The target is a tetratricopeptide repeat family protein from Gammaproteobacteria.

Target sequence: MQSNILRRKGFCIGQVLLVLALFSGQSFADISSGQVAILKGDFPRAFKEFKVDADKGIAYAQAAVGVMLHLGQGVKRNLPQAFFWYKKAADQGYDAGVANVGIMYYKGAGTEQDDVKAYAWLDLASYIRGGREHNAKARAASFLSPAQLKKAQQLAVTLRKKFEKK

Starting minibinder: FNLADLLNMTSDEANAALRKELDKILKEAKAKVAATDDEEERKRLREQGKHQIGAVMILFMLEAPIKDYEKIMEDFKKEL

In silico complex, binder last:
């Protein structure tokens, strides 16, 4: 039933499988109205629906609002607001939020550029993902003096302690 | 393509998977545009392709830290 609607709206079978794979490890009852709107290509509605859930503190929705503001999809692009929402998701331990906070520090996107903070946040992202490193972590480290690297590693320890208390 | 696999990928692996998926969308969209002479339908098909690119970008960014995602998204949209 849902596959016929998605195909009629121009979604290919691969995109349907991509969304279903998102929910294969989760209950199908967890599909949000924002996710449905993304599949239909109604990005303004997707943003509105995710924003409602993000305001309620749902970490996945906070990350989604951050992504949409970051890309300018369904809402005017706004990097400072994207950083704000990623930070809220990251403070709840949502891994995509943590990684994007680190990337935004690395690039100075929506926040002041800072290789120390970039390293620390990307180190936490790697820790959450079982040690898998993001290329930007190594790049941020390459710009740090030994003293700055020590500071970044100390900050990373602080961030891990906050994550582990959740 | 299994999105759960993104959770176990490095950033380079996730970038490669994203580009592969976007390439499929681009090729399919170009084929559909080429199959019609109706300019209004061509415009609709190009917009549909751009929407599909946007949707894939959102889904991938929610599951993996994608390097240079703004440039990737713009490069694929320009091809339409």
């Amino acid at each position: 039933m849902q596959s016929n609607i998605l195909r009629r709206k121009g979604f290919c079978i691969g995109q349907v499988l991509l969304v279903l794979a998102l929910f294969s490890g989760q209950s199908f009852a967890d599909i949000s109205s924002g996710q449905v709107a993304i599949l239909k290509g109604d990005f303004p509605r997707a943003f509105k629906e995710f924003k409602v859930d993000a305001d309620k503190g749902i970490a996945y929705a906070q990350a989604a609002v951050g992504v949409m503001l970051h890309l300018g999809q369904g809402v005017k692009r706004n990097l400072p607001q994207a950083f704000f929402w990623y930070k809220k998701a990251a403070d709840q331990g949502y891994d995509a939020g943590v990684a994007n906070v680190g990337i935004m520090y690395y690039k100075g996107a929506g926040t002041e550029q800072d290789d120390v903070k970039a390293y620390a946040w990307l180190d936490l992202a790697s820790y959450i993902r079982g040690g898998r490193e993001h290329n930007a972590k190594a790049r941020a480290a390459s710009f740090l003096s030994p003293a700055q690297l020590k500071k970044a590693q100390q900050l990373a320890v602080t961030l891990r302690k906050k994550f582990e208390k959740k | 393509f299994n999105l759960a696999d993104l959770l176990n990928m490095t950033s380079d692996e996730a970038n490669a998977a994203l580009r592969k998926e976007l390439d499929k969308i681009l090729k399919e969209a170009k084929a559909k545009v080429a199959a019609t002479d109706d300019e209004e339908e061509r415009k609709r098909l190009r917009e549909q392709g751009k929407h599909q690119i946007g949707a894939v970008m959102i889904l991938f960014m929610l599951e993996a830290p994608i390097k240079d995602y703004e440039k990737i998204m713009e490069d694929f949209k320009k091809e339409l």

All structures and binding changes here come from computer predictions and their scoring, not from lab measurements.

The first mutant changes the binder's alanine 55 to glutamine and leucine 62 to proline, and is predicted to weaken binding greatly. Both sit in helix 3, where Ala55 rests against the target's Ile38 and Phe43, and Leu62 against its Tyr60, Ala63, Ala64 and Val67. The mutant cannot be placed reliably on the target. Proline may disrupt the helix, and polar glutamine may suit a greasy patch poorly.

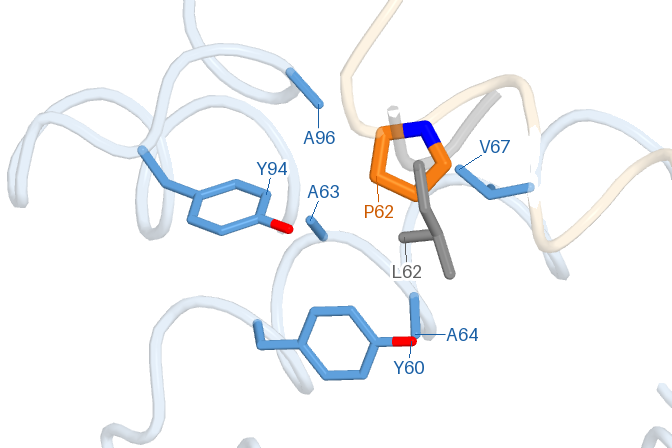
Leucine 62 to proline, overlaid on the earlier pose near target Tyr60, Ala63, Ala64 and Val67, with the old side chain gray, the new one orange and target residues blue. Each close-up shows one of several predicted models, with close polar atoms joined by dashes; the description keeps to bonds found in a majority of the models.

Changing leucine 7 to aspartate and glutamine 48 to glutamate leaves the score about level. Position 7, in helix 1, loses its backbone hydrogen bond to target Arg129 and puts a negative charge near target Asp95, apparently at little cost. Position 48 makes no lasting contact either way.

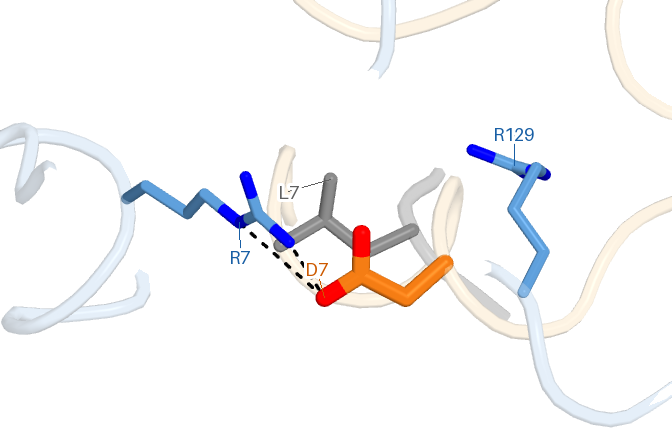
Leucine 7 to aspartate, with target Arg7 and Arg129.

Pairing leucine 7 to aspartate with tyrosine 69 to serine is expected to help greatly. Tyr69, in helix 4, hydrogen-bonds to target His70 and leans on it and Leu71, whereas serine only grazes them. Meanwhile, binder Glu70 and Met73 gain packing against target Arg77 and Gln73, respectively. Since Asp7 made little difference in the previous pair, serine is the likelier cause, perhaps by letting the helix settle closer. Both replacements enter the working design.

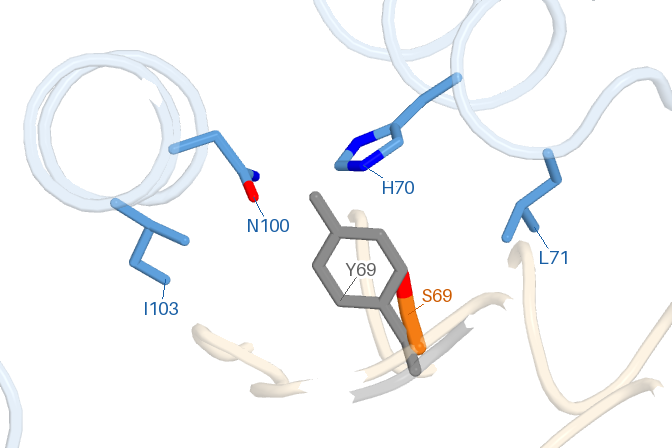
Tyrosine 69 to serine, with target His70 and Leu71.

The mutant with leucine 62 to phenylalanine and lysine 67 to aspartate is inferior by the score. Asp67 gives a previously idle loop position a salt bridge to target Arg139. Phe62 reaches target Ile38 and Phe50 but loses leucine's contact with Ala63 and its backbone hydrogen bond to Tyr94. A poorly fitting ring may outweigh the new charge pair.

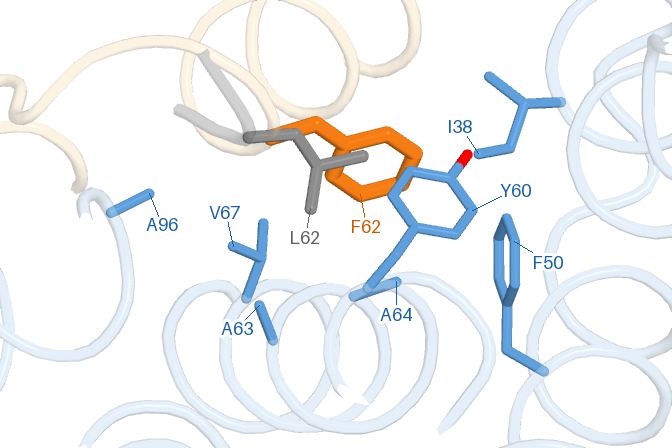
Leucine 62 to phenylalanine, among target Ile38, Phe50, Tyr60 and Val67.

Predicted binding holds steady with aspartate 7 to glutamate and glutamate 70 to glutamine. Position 7 stays at the fringe of the interface. Gln70 gives up the salt bridge to target Arg77 but still lies against it and adds contact with Leu71, so that bridge seems dispensable.

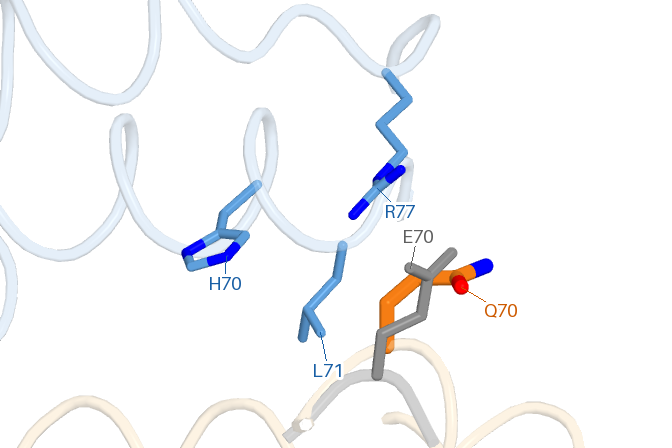
Glutamate 70 to glutamine, with target Leu71 and Arg77.

Alanine 4 to threonine, together with aspartate 12 to histidine, is expected neither to help nor to hurt. Neither residue at position 4 engages the target consistently. In helix 2, His12 only brushes target Asn135, suggesting that the hydrogen bond Asp12 makes there matters little.

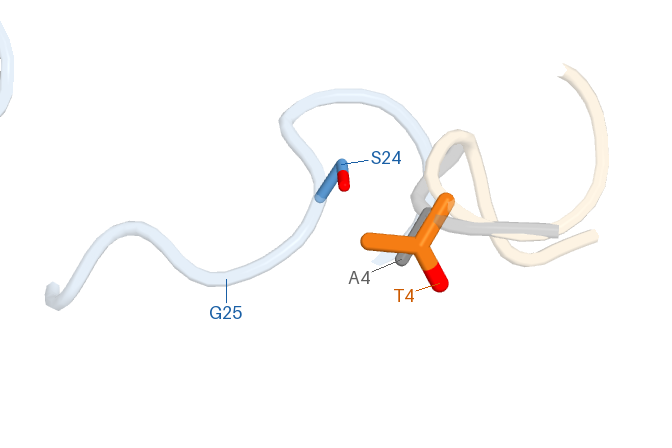
Alanine 4 to threonine, with target Ser24 and Gly25.

Combining leucine 6 to phenylalanine with isoleucine 58 to arginine is expected to hurt badly, and no dependable binding arrangement emerges. In the working design, Leu6 bonds through its backbone to target Arg129, while Ile58 nestles among the target's Ile38, Phe43, Val67, Met68 and Gln73. Burying a charge in that mostly nonpolar site is a plausible cause, though Phe6 may contribute.

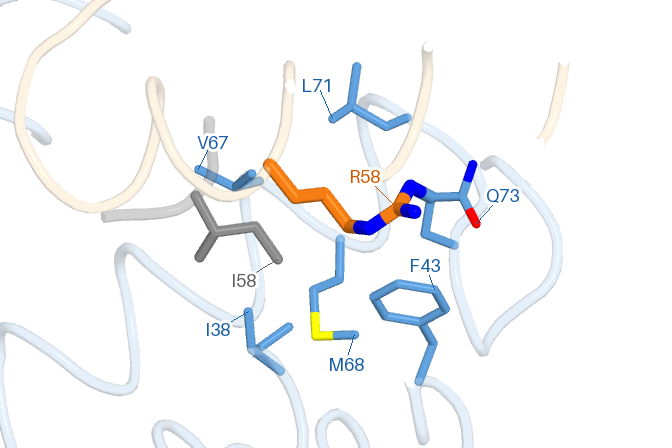
Isoleucine 58 to arginine, among target Ile38, Phe43, Val67 and Met68.

The score hardly moves with aspartate 12 to arginine and glutamine 52 to valine. Position 12 again loses its hydrogen bond to target Asn135 without evident penalty, and position 52 skims target Gln15 whether it is polar or hydrophobic.

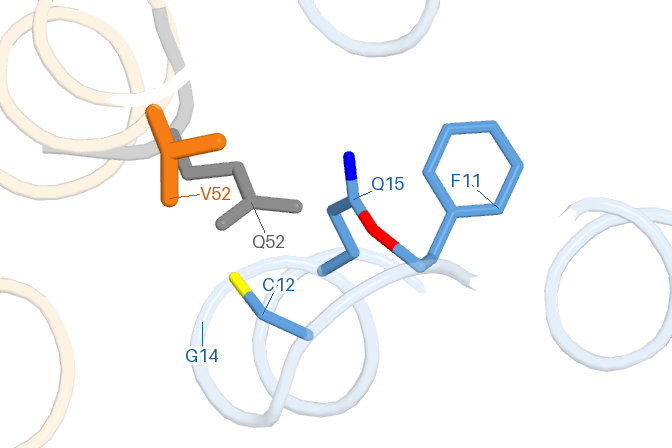
Glutamine 52 to valine, with target Phe11 and Gln15.

Changing leucine 62 to arginine and glutamate 63 to histidine is predicted to weaken binding sharply. With no trustworthy pose, only the old contacts offer clues: Leu62 fills a hydrophobic site, and the backbone of Glu63 bonds to target Arg129. As at position 58, arginine probably pays heavily for leaving water.

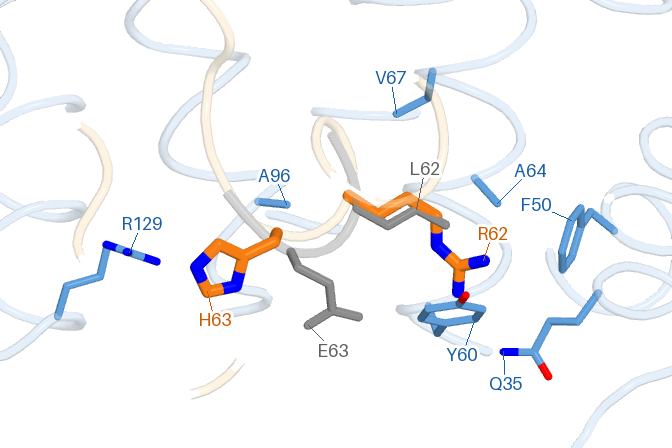
Leucine 62 to arginine and glutamate 63 to histidine, overlaid on the earlier pose near target Tyr60, Val67 and Arg129.

Asparagine 2 to tyrosine plus leucine 3 to tyrosine gives a mutant far inferior by the score. The binder shifts, position 3 loses its packing against target Leu22, and position 2 trades faint contact with target Ala21 and Ser24 for equally faint contact with target Leu6 and Arg7. The two rings may be too bulky for the original arrangement.

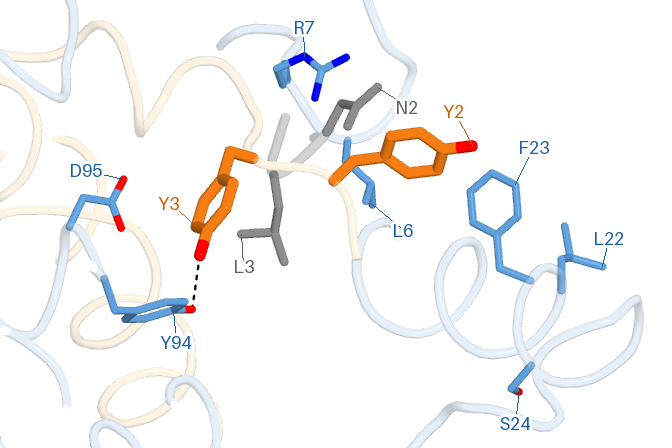
Asparagine 2 to tyrosine and leucine 3 to tyrosine, with target Leu6, Arg7, Leu22 and Ser24.

With asparagine 2 to glutamine and lysine 67 to glutamate, binding is predicted to strengthen. Gln2 has no regular partner, but Glu67, unlike the lysine, lies against target Ile103 and Lys107 and forms a salt bridge with Arg139. An acid plausibly suits this positively charged patch, although its effect is not isolated. The working design takes both replacements.

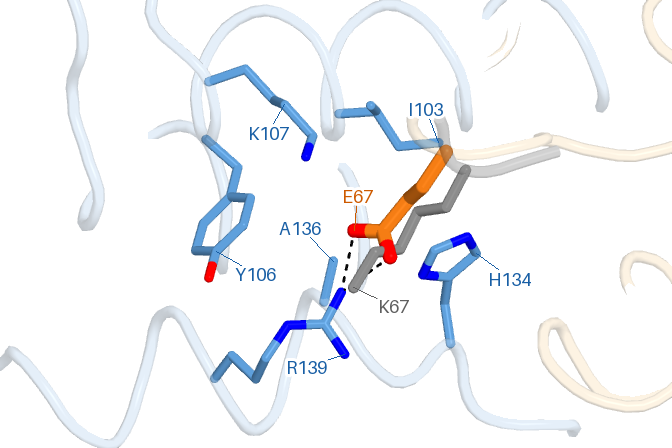
Lysine 67 to glutamate, with target Ile103, Lys107 and Arg139.

Changing glutamine 2 to aspartate and proline 65 to glutamine is expected to hurt considerably. Position 2 remains unengaged. In the loop, Gln65 keeps proline's contacts with target Ala99 and His134 but loses Ile103, and binder Glu67 no longer rests on target Lys107. These modest changes do not clearly explain so large a drop.

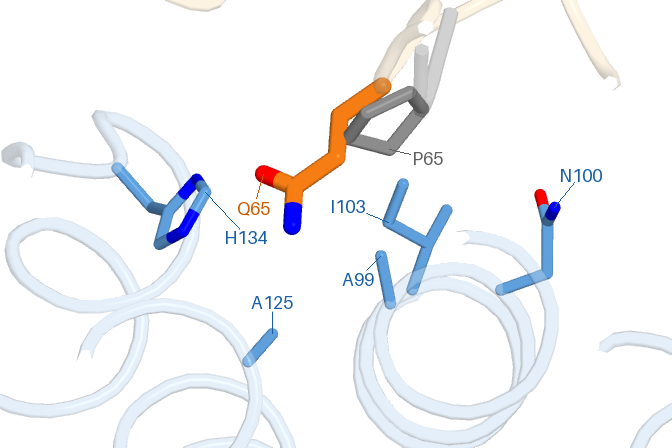
Proline 65 to glutamine, with target Ala99, Ile103 and His134.

Isoleucine 58 to glutamine with leucine 59 to proline is predicted to weaken binding severely. The binder moves, and Gln58 keeps target Ile38 and hydrogen-bonds to Gln73 but loses Phe43, Val67 and Met68. Position 59, previously unengaged, meets target Leu22. Lost hydrophobic packing and a proline within helix 3 could both be responsible.

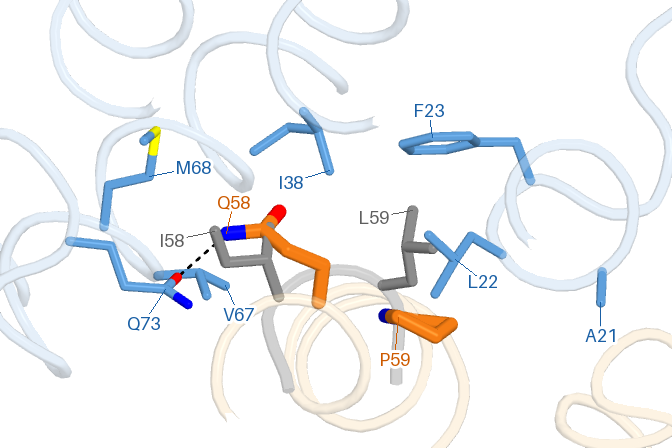
Isoleucine 58 to glutamine and leucine 59 to proline, with target Leu22, Ile38, Val67 and Gln73.

When proline 65 to glutamine comes with glutamate 67 to leucine, predicted binding is essentially unchanged. In a shifted pose, Gln65 touches target Ala99, Asn100 and Ile103 and hydrogen-bonds to Arg129 and, through its backbone, His134. Leu67 loses the salt bridge but lies against target Ile103, Tyr106 and Arg139. Position 65 therefore seems able to accept glutamine in some company. Neither replacement is kept.

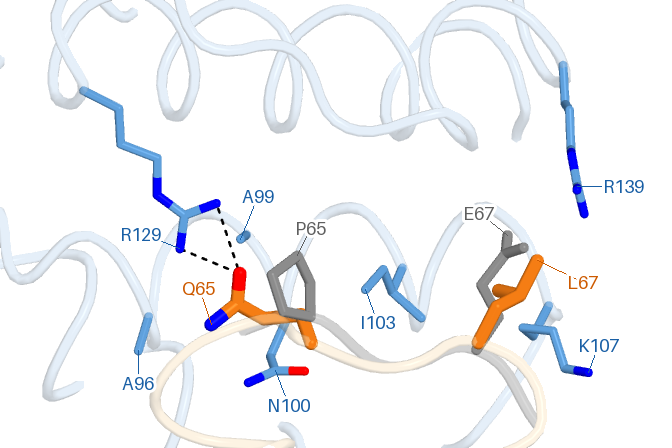
Proline 65 to glutamine and glutamate 67 to leucine, with target Ala99, Ile103, Arg129 and Arg139.

The mutant carrying asparagine 8 to tryptophan and leucine 62 to tyrosine is far inferior by the score. Trp8 rests on target Arg132, which asparagine only skims. Tyr62 hydrogen-bonds to target Tyr94 and the backbone of Tyr60 but loses Val67, and binder Ala55 comes away from target Ile38 and Phe43. The larger side chains may push helix 3 out of place.

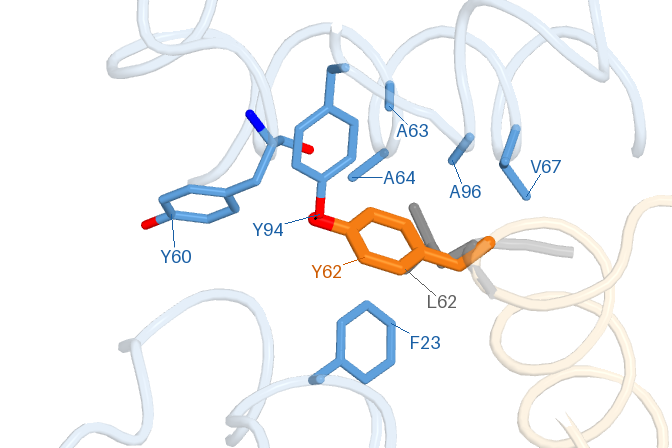
Leucine 62 to tyrosine, with target Tyr60, Ala63, Val67 and Tyr94.

Alanine 55 to leucine plus serine 69 to asparagine is expected to hurt greatly. Leu55 keeps target Ile38 but not Phe43, and Asn69 loses serine's light touch on target His70 and Leu71. As the binder repositions, its Ile58 and Leu62 lose target Met68 and Tyr60, respectively, hinting that position 55 has little room to spare.

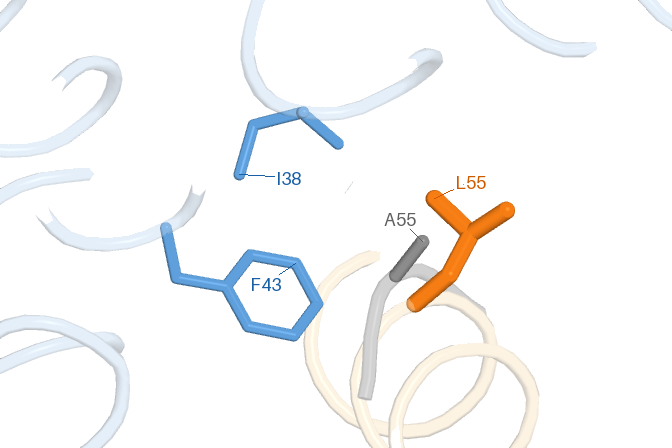
Alanine 55 to leucine, with target Ile38 and Phe43.

Histidine 51 to lysine with glutamate 70 to arginine is superior by the score. Lys51, in helix 3, sits against target Gly41 as histidine does. Arg70 gives up the salt bridge to target Arg77 but lies along target Leu71 and hydrogen-bonds to its backbone, which may offset having two positive charges close together. Binder Gln2 and Leu3 also gain hydrogen bonds to target Ser24 and Leu22, respectively. Both replacements join the working design.

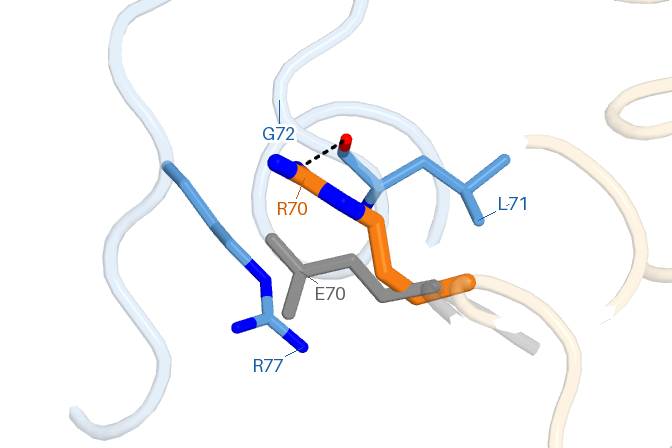
Glutamate 70 to arginine, with target Leu71, Gly72 and Arg77.

That mutant is the best overall and is far superior to the start by the score, with a confidently predicted interface. It carries Gln2, Asp7, Lys51, Glu67, Ser69 and Arg70.

Final minibinder: FQLADLDNMTSDEANAALRKELDKILKEAKAKVAATDDEEERKRLREQGKKQIGAVMILFMLEAPIEDSRKIMEDFKKEL

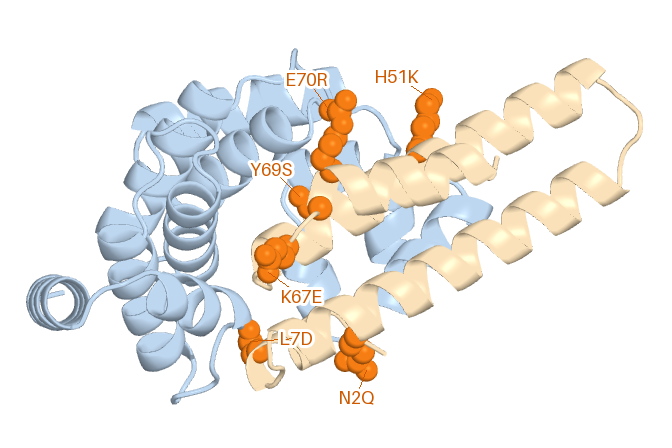
The final complex, with the target pale blue, the binder pale orange and side chains that differ from the start as orange spheres.

For this target, the predictions favor a hydrophobic face on binder helix 3: a small Ala55 against target Ile38 and Phe43, with aliphatic Ile58 and Leu62 around target Val67. In the following loop, they favor Pro65 beside target Ala99 and His134 and a glutamate at 67 facing Lys107 and Arg139, although glutamine and leucine together score similarly. Helix 4 does best with a small serine at 69 and an arginine at 70 reaching target Leu71, and helix 1 with Leu3 against target Leu22. Binder positions 4, 7, 12, 48 and 52 appear tolerant.

Because the replacements come in pairs, individual blame is uncertain, but the predictions argue against proline within helix 3, polar or charged side chains at 58 and 62, aromatic rings at 62 or at 2 and 3 together, and added bulk at 55.